# Antibody swaps at the surface of Cmr5

The starting design is an antibody Fv, made of a VH and a VL chain, set against the bacterial CRISPR type III-B/RAMP module-associated protein Cmr5.

Target sequence: MENLDLKCAEVGKAIAGSSAADVGLLKKALGVLEEQGVYALFLFLKIQRKKNSEEIPSSCEDFLRQTPKDKPLLGAGDLWDGLKKLSENLDDLLFARDLLRQVFIYALYHQQAKSGE

Starting design: VH: EVQLVESGGGLVQPGGSLRLSCVASGLIIKLRTMSWVRQAPGKGLEWVSAIRAYEGNTYYSDSVKGRFTISRDSSMNTLYLQMDSLRVEDTAVYFCARQQNLYNRERYYYFNVIDYWGQGTLVTVSS VL: QSVVTQPPSVSAAPGQKVTISCSGGSFDPGSFVVSWYQQLPGTAPKLLIYDNKLRASGIPDRFSGSKSGTSATLDITGLQTGDEADYYCGTYDPNSNVFVFGGGTKLTVL

Here is the predicted structure of the unmutated complex.
């Protein structure tokens, strides 16, 4: 059985290791996700201009293309078409949001733990 | 922008060893299936090895199995290919690449694609 | 070991159409899913087509792919001299967990 919490923790920790992932960006990303949703999160992440900033949205994209293992939330093809199709199924959309929320919570905690040192 | 930059190629004698490195930017190596693909001078593409996202299971072509080891270092965001017991037929340009495992939701199948490629590093195995 | 076969070369004049075939006769038809790669002289390969027919980002629609059973094709219309390159098909073998390339097809634009 796939352990989704562990997978969220692994993705979150990896994102926190990106040079683009500071506490401010991660807090803003989490806020965008909570207030505006999954599509808006991807827009927000893709407009960032820091070195290696592409690592964050591409990691979120890859995560949704691989998760859950039995039926991934994003299929192959264009990201924006995939996000539109995801939005057409509310259960899948809410599940994707919950998974990404957990990813960003883990990323934020790992980044804060590093800076608190 | 995704970039994959290989290094560590050079001239080595048969039986020797060499380690290739691939530094990634714009993607996080641990979260991706990564592969090495080689091309001997004047020849076609030959897939060599892959390391899978997350758990890191490794796979090799029969031509290199037992001699080459793929690995990665998440802290350095770097992919490696350790090449031991090198032979003249291992002479090639070696490309670092991302090998995506993608799902077709309409037809319910997985497939693989190699969608990002580095520029390659030349390995020459010669006396 | 699974084998994927391509013709070694094809040629056509500028503005014309060319078709490059890719045969995976040893694959189960349902698991034969093809991607196409362009390698311009002296450069790294570039993804053109994946999932048999989907164009990669930035690839013009004069490049198209299709598949029937264990036979796939890449069609290039409106040939330009800049299309002169080697073209590879590739597919994943889920039974052995390896990726397999065809032998490549050299396109000459005359």
């Amino acid at each position: 059985m796939e352990n989704l919490d562990l997978k969220c923790a692994e993705v979150g920790k990896a994102i926190a290791g990106s040079s683009a992932a500071d506490v401010g960006l991660l807090k803003k990303a989490l806020g965008v996700l909570e207030e505006q949703g999954v599509y808006a999160l991807f827009l927000f992440l893709k407009i960032q201009r820091k070195k290696n900033s592409e690592e964050i949205p591409s990691s979120c994209e890859d995560f949704l293309r691989q998760t859950p293992k039995d039926k991934p939330l994003l299929g192959a093809g264009d990201l924006w078409d995939g996000l539109k199709k995801l939005s057409e199924n509310l259960d899948d959309l809410l599940f994707a949001r919950d998974l990404l929320r957990q990813v960003f919570i883990y990323a934020l905690y790992h980044q804060q733990a590093k800076s608190g040192e | 922008e995704v970039q994959l930059v290989e290094s560590g190629g050079g001239l080595v004698q048969p039986g020797g060893s060499l380690r290739l490195s691939c530094v990634a930017s714009g993607l996080i190596i641990k979260l991706r299936t990564m592969s090495w693909v080689r091309q001997a001078p004047g020849k076609g593409l030959e897939w060599v090895s892959a390391i899978r996202a997350y758990e890191g299971n490794t796979y090799y072509s029969d031509s290199v199995k037992g001699r080459f080891t793929i690995s990665r270092d998440s802290s350095m965001n770097t992919l490696y290919l350790q090449m031991d017991s090198l032979r003249v037929e291992d002479t090639a340009v070696y490309f670092c690449a991302r090998q995506q495992n993608l799902y077709n939701r309409e037809r319910y199948y997985y497939f693989n694609v190699i969608d990002y490629w580095g520029q390659g590093t030349l390995v020459t195995v010669s006396s | 070991q699974s084998v994927v076969t391509q013709p070694p070369s094809v040629s056509a004049a500028p503005g014309q159409k060319v078709t490059i075939s890719c045969s995976g006769g040893s694959f189960d038809p349902g698991s034969f899913v093809v991607s196409w790669y362009q390698q311009l002289p002296g450069t790294a390969p570039k993804l053109l087509i994946y999932d048999n027919k989907l164009r990669a980002s930035g690839i013009p629609d004069r490049f198209s792919g299709s598949k029937s059973g264990t036979s796939a094709t890449l069609d290039i219309t409106g040939l330009q001299t800049g299309d002169e390159a080697d073209y590879y098909c590739g597919t994943y073998d889920p039974n052995s967990n390896v990726f397999v390339f065809g032998g490549g097809t050299k396109l000459t634009v005359l």

Numbering runs sequentially along each chain and follows no antibody scheme. Nothing here is measured in a lab: the structures are computed, and each effect is judged by how a prediction rates the interface.

VH makes nearly all the contacts. Its CDR-H1 and CDR-H2 loops lie against target helices, where VH Ile28, Leu31 and Tyr54 together cover the target's Lys7, Val11, Ala14 and Ile15. CDR-H3 follows the target loop from Lys69 to Ala76 and forms salt bridges with the target's Lys85 and Asp92. VL Tyr50 rests against the target's Gly77.

Each design is compared with the parent sequence, meaning the best one up to that point.

## VH R107S

Problem: What happens when Arg107 in CDR-H3 becomes a small, neutral serine?

Solution: R107S comes out about level in the prediction, and the parent sequence stays. Neither residue keeps a steady contact with Cmr5, so the arginine's length and charge seem to matter little here.

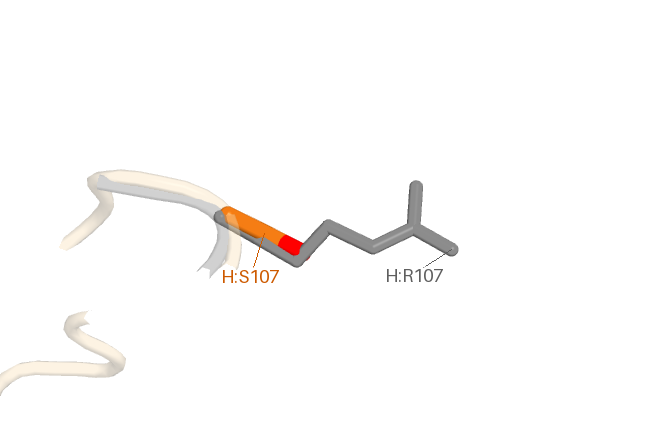
VH R107S, with the old side chain gray and the new one orange; target residues, blue in these close-ups, are too distant to be drawn here. In every panel, a dashed line is a polar contact in that particular model; the text goes by what most predictions agree on, which may be fewer bonds.

## VH L31F

Problem: How does phenylalanine fare in place of Leu31 in CDR-H1?

Solution: It comes out behind in the prediction and is dropped. Leucine nestles against the target's Val11, Ala14 and Ser59, and phenylalanine adds Glu10. However, VH Gly26 loses its backbone hydrogen bonds to the target's Glu55 and Ser58, as does VH Asn101 to Gln66. The larger ring may shift the surrounding loops.

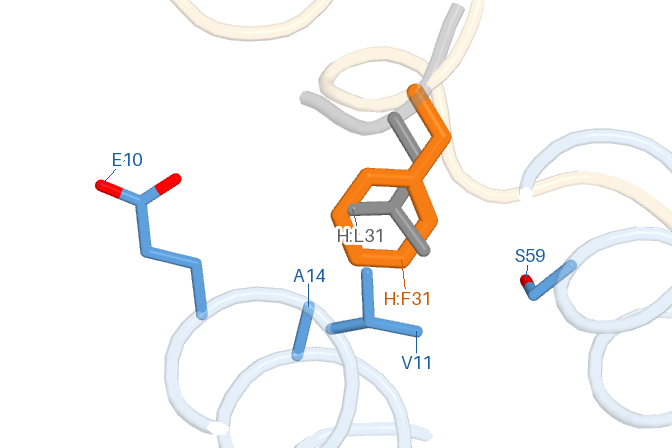
VH L31F beside the target's Glu10, Val11, Ala14 and Ser59.

## VH Q99E

Problem: What follows from giving Gln99 in CDR-H3 a negative charge?

Solution: Q99E comes out ahead in the prediction and becomes the parent sequence. Neither glutamine nor glutamate touches the target steadily. Elsewhere, VH Gly26 loses its hydrogen bond to the target's Ser58, and VH Arg32 stops packing against Asp62. These contacts do not explain the gain.

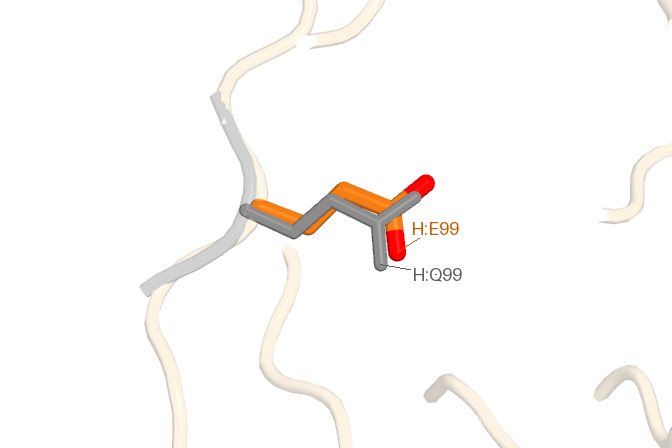
VH Q99E, with no target residue near enough to be drawn.

## VH Y54H

Problem: Does histidine suit position 54 in CDR-H2?

Solution: The prediction puts Y54H far behind, so it is discarded. Tyrosine lies against the target's Lys7 and Val11, while the histidine design cannot be placed with confidence. A more polar ring may be a poor partner for valine and the carbon stem of lysine, though there are no reliable new contacts to check this against.

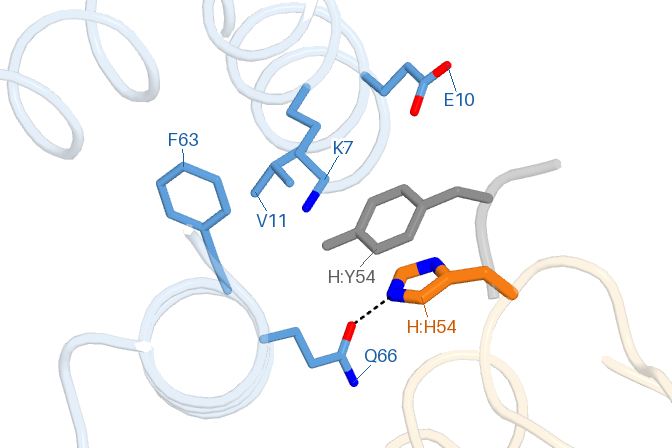
VH Y54H with the target's Lys7, Glu10, Val11, Phe63 and Gln66.

## VH R105L

Problem: What does exchanging Arg105 in CDR-H3 for leucine do?

Solution: This design falls behind in the prediction, and arginine stays. Despite the like charge of the target's Lys71 nearby, arginine forms a salt bridge with Asp92, hydrogen-bonds to the Pro72 backbone and lies along Leu73 to Gly75. Leucine keeps only Gly75, probably because it lacks both the reach and the charged tip. Elsewhere, VH Arg32 regains its packing with the target's Asp62, while VH Leu102 parts from Arg65.

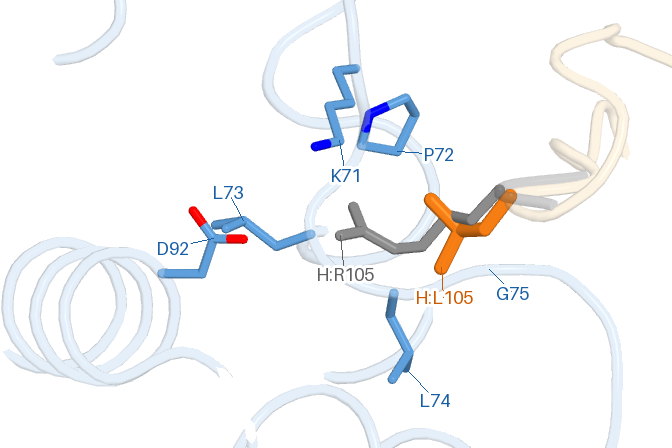
VH R105L with the target's Lys71 to Gly75 and Asp92.

## VH Y54L

Problem: Does leucine suit position 54 in CDR-H2?

Solution: Y54L comes out ahead in the prediction and joins Q99E in the parent sequence. Tyrosine touches the target's Lys7 and Val11, whereas leucine touches only Lys7 in this model, and VH Leu102 loses contact with Arg65. Added contact therefore cannot account for the gain. A compact, branched hydrocarbon may simply fit this helix face better than either ring.

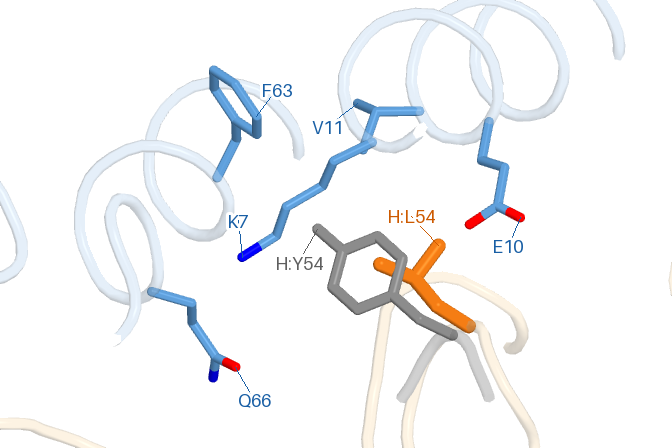
VH Y54L with the target's Lys7, Glu10, Val11, Phe63 and Gln66.

## VH Q100R

Problem: What is the effect of arginine in place of Gln100 in CDR-H3?

Solution: The two designs finish about even in the prediction, so glutamine remains. Its hydrogen bond to the target's Asp62 gives way to salt bridges with Glu61 and Asp62, and VH Leu102 regains Arg65. The new arginine also sits near that positively charged Arg65, so attraction and repulsion may cancel.

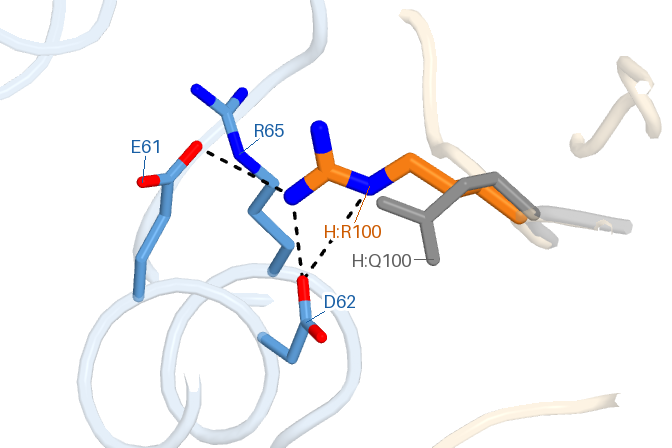
VH Q100R near the target's Glu61, Asp62 and Arg65.

## VH L31F with Glu99 and Leu54

Problem: How does L31F fare in a parent sequence carrying Q99E and Y54L?

Solution: It comes out far behind in the prediction and is rejected. Leucine sits against the target's Val11 and Ala14, but the phenylalanine design has no dependable placement. Losses in both backgrounds suggest that this spot has too little room for the ring.

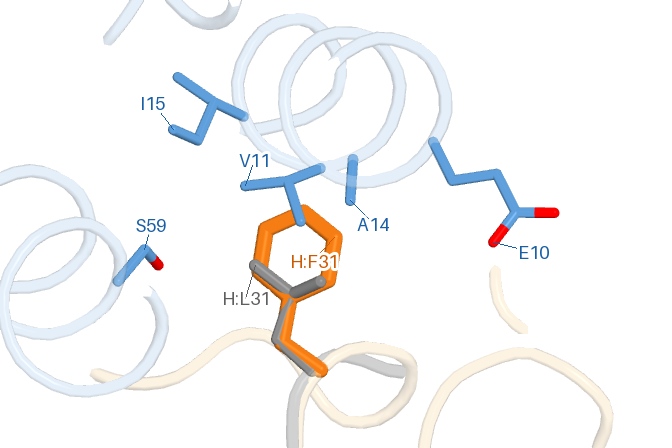
VH L31F laid onto the earlier design's pose, with the target's Glu10, Val11, Ala14, Ile15 and Ser59.

## VH N101G

Problem: What happens when Asn101 in CDR-H3 loses its side chain?

Solution: N101G moves ahead in the prediction and is carried forward with Q99E and Y54L. Both residues hydrogen-bond to the target's Gln66 through their backbone, which needs no side chain. The unchanged contact leaves the gain unexplained, although glycine may let the loop bend more comfortably.

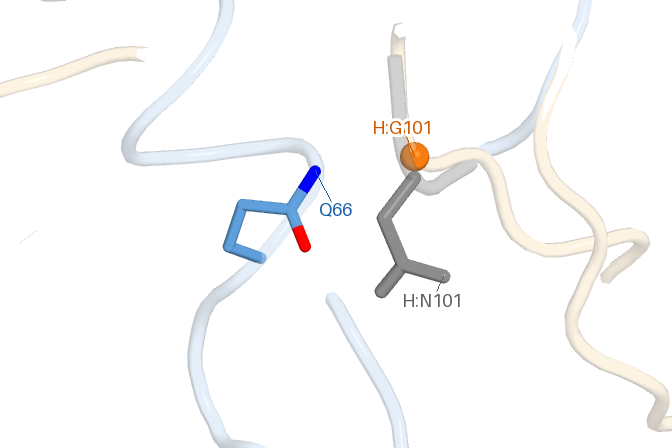
VH N101G beside the target's Gln66.

## VH L27Q

Problem: How does a polar glutamine compare with Leu27 in CDR-H1?

Solution: Glutamine comes out behind in the prediction, and leucine is retained. Both only graze the target's Glu55, so the interface offers no clear reason. Leucine might help support the shape of its own loop.

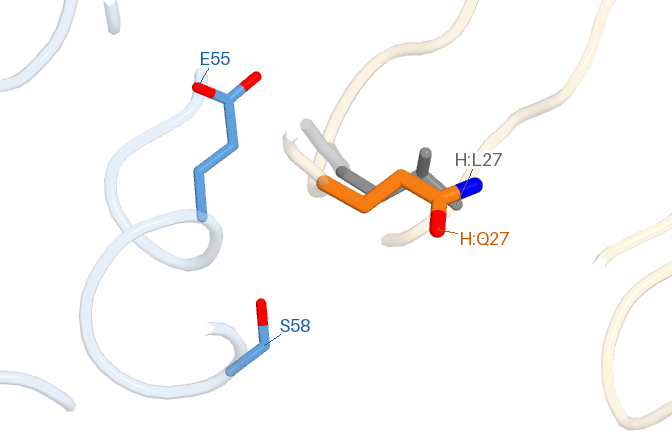
VH L27Q near the target's Glu55 and Ser58.

## VH Q100R with Gly101

Problem: What does Q100R do when its neighbour is glycine?

Solution: In this background it ends up behind in the prediction and is not kept. As before, glutamine's hydrogen bond to the target's Asp62 is replaced by salt bridges with Glu61 and Asp62, close to the like charge of Arg65. The contacts do not show why a tie becomes a loss, but in neither background do the salt bridges bring a net gain.

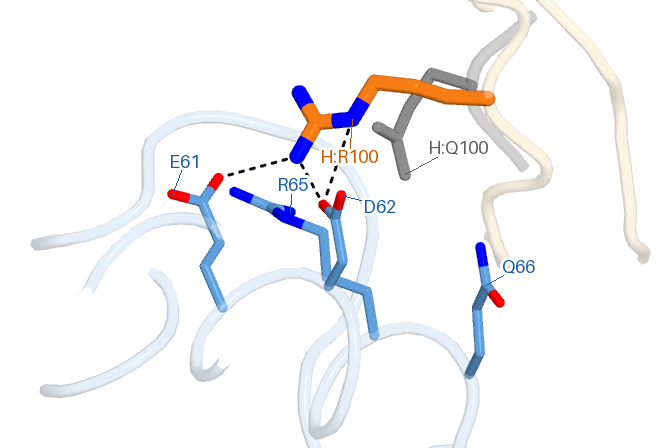
VH Q100R with the target's Glu61, Asp62, Arg65 and Gln66.

## VH Y110F

Problem: What changes when Tyr110 in CDR-H3 gives up its hydroxyl?

Solution: Y110F draws roughly level in the prediction, leaving the parent sequence as it is. Tyrosine hydrogen-bonds to the backbone of the target's Lys69 and rests on Pro72. Phenylalanine loses that bond, keeps Pro72 and adds contact with Asp70. The hydroxyl appears dispensable, perhaps because the new packing makes up for it.

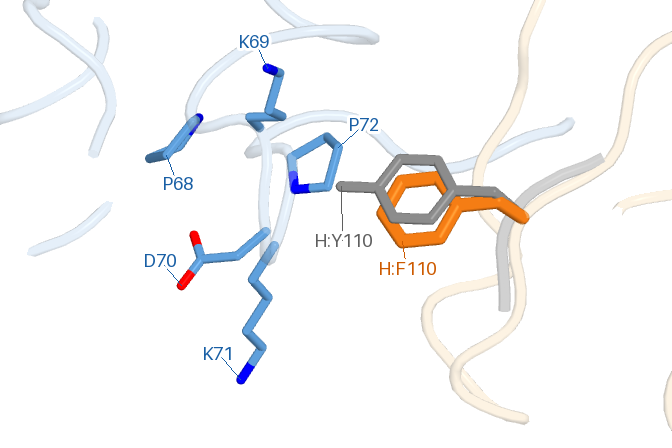
VH Y110F along the target loop from Pro68 to Pro72.

## VH L54Y

Problem: What comes of returning position 54 to tyrosine, with Gly101 now present?

Solution: The reversal comes out far behind in the prediction, so Leu54 stays. In this background both residues touch the target's Lys7 and Val11, but with tyrosine VH Ile28 loses its contact with Ile15. The bulkier ring may lift neighbouring CDR-H1 slightly off the helix, which would fit the earlier preference for leucine.

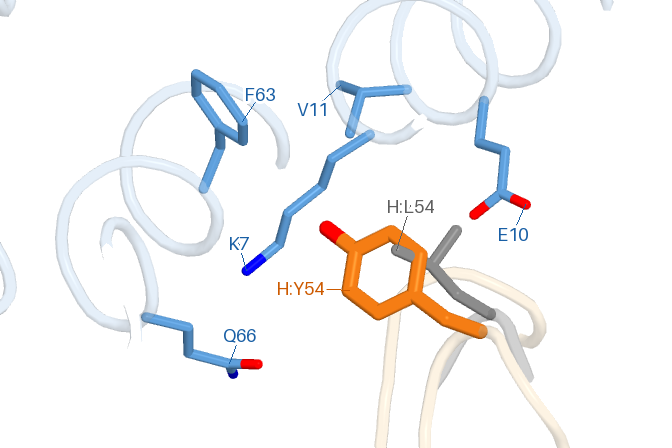
VH L54Y with the target's Lys7, Glu10, Val11, Phe63 and Gln66.

## VH L102K

Problem: How does lysine perform in place of Leu102 in CDR-H3?

Solution: L102K lands far behind in the prediction and is set aside. Leucine packs against the target's Arg65 and Ala76. Lysine keeps Ala76 and gains a hydrogen bond to its backbone, but brings a positive charge close to Arg65. The salt bridge between VH Glu106 and the target's Lys85 also disappears, so repulsion may be unsettling the wider loop.

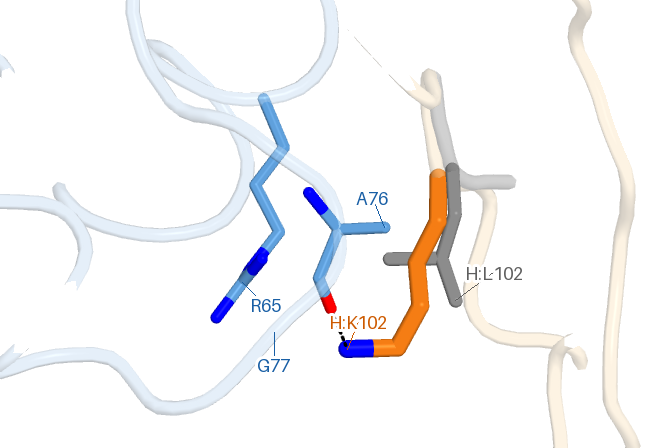
VH L102K with the target's Arg65, Ala76 and Gly77.

## VL L54A

Problem: What is the effect of shortening Leu54 in CDR-L2 to alanine?

Solution: The prediction finds little difference, and the swap is not adopted. VL Leu54 only brushes the target's Gly77, and alanine has no lasting contact. So marginal a touch apparently contributes little.

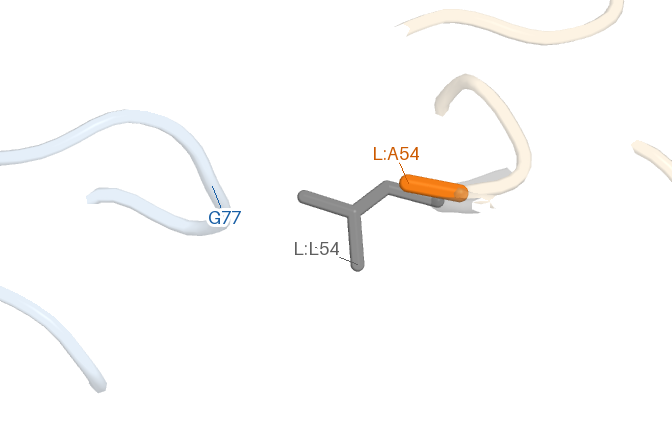
VL L54A near the target's Gly77.

## VH G26R

Problem: How does arginine fare at Gly26 in CDR-H1?

Solution: It comes out behind in the prediction, and glycine stays. Glycine's backbone hydrogen-bonds to the target's Glu55. Arginine loses this bond and instead lies against Glu54, forming a salt bridge with it. The charge pair seems not to repay the loss of a close backbone approach.

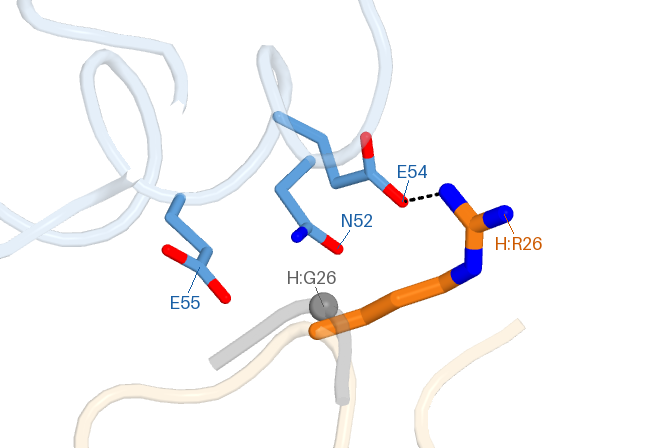
VH G26R with the target's Asn52, Glu54 and Glu55.

## VH G26L

Problem: How does leucine fare at Gly26?

Solution: The prediction leaves G26L far behind, so the parent sequence stands. Leucine touches the target's Asn52 but loses the backbone bond to Glu55. VH Glu1 also loses its backbone bond to the target's Glu54, and VH Ile28 parts from Ile15. Since arginine and leucine both break the Glu55 bond, this position probably depends on glycine's small size or backbone freedom.

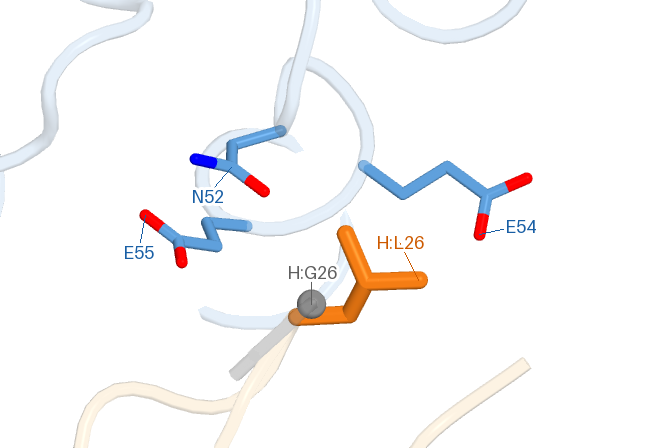
VH G26L with the target's Asn52, Glu54 and Glu55.

## The resulting design: VH Y54L, Q99E and N101G

The best design overall carries these three VH swaps and an unchanged VL. It comes out far ahead of the starting design in the prediction, and its interface is modelled with confidence.

Final sequence: VH: EVQLVESGGGLVQPGGSLRLSCVASGLIIKLRTMSWVRQAPGKGLEWVSAIRALEGNTYYSDSVKGRFTISRDSSMNTLYLQMDSLRVEDTAVYFCAREQGLYNRERYYYFNVIDYWGQGTLVTVSS VL: QSVVTQPPSVSAAPGQKVTISCSGGSFDPGSFVVSWYQQLPGTAPKLLIYDNKLRASGIPDRFSGSKSGTSATLDITGLQTGDEADYYCGTYDPNSNVFVFGGGTKLTVL

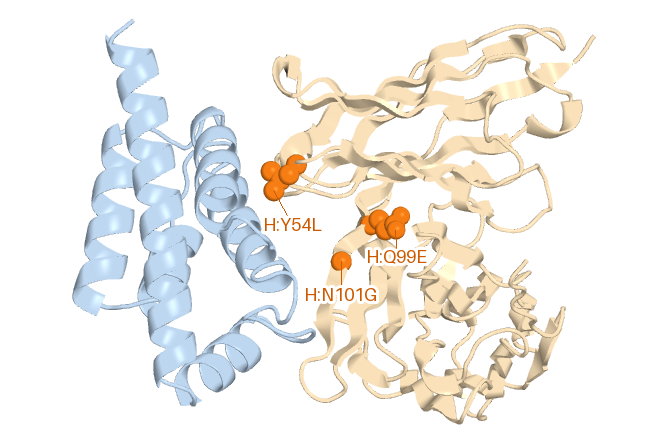
The whole final complex, with Cmr5 pale blue, the antibody pale orange and the side chains that differ from the start as orange spheres.

## What Cmr5 wants from a binder

On the helix bearing the target's Lys7, Val11, Ala14 and Ile15, the predictions favor compact hydrophobic side chains: leucine at VH 31 and 54, alongside the untested Ile28. They disfavor phenylalanine at 31 and tyrosine or histidine at 54.

Where the VH backbone meets the target's Glu55 and Gln66, they favor glycine, at positions 26 and 101 respectively. Near the target's Arg65 they favor neutral residues, with VH Gln100 bonding to Asp62 and VH Leu102 packing against Arg65 and Ala76. VH Glu99 and Leu27 are also preferred, for reasons the contacts do not reveal.

Along the target's Lys69 to Ala76 loop, the predictions favor VH Arg105, which reaches Asp92, and accept either tyrosine or phenylalanine at VH 110. VH Tyr103 and Phe111 also lie on this loop, while VH Arg32 and Glu106 pair with the target's Asp62 and Lys85, though none of these is tested by a swap.

The predictions argue against added bulk in CDR-H1, positive charge beside the target's Arg65, and trading a backbone hydrogen bond to Glu55 for a side-chain contact.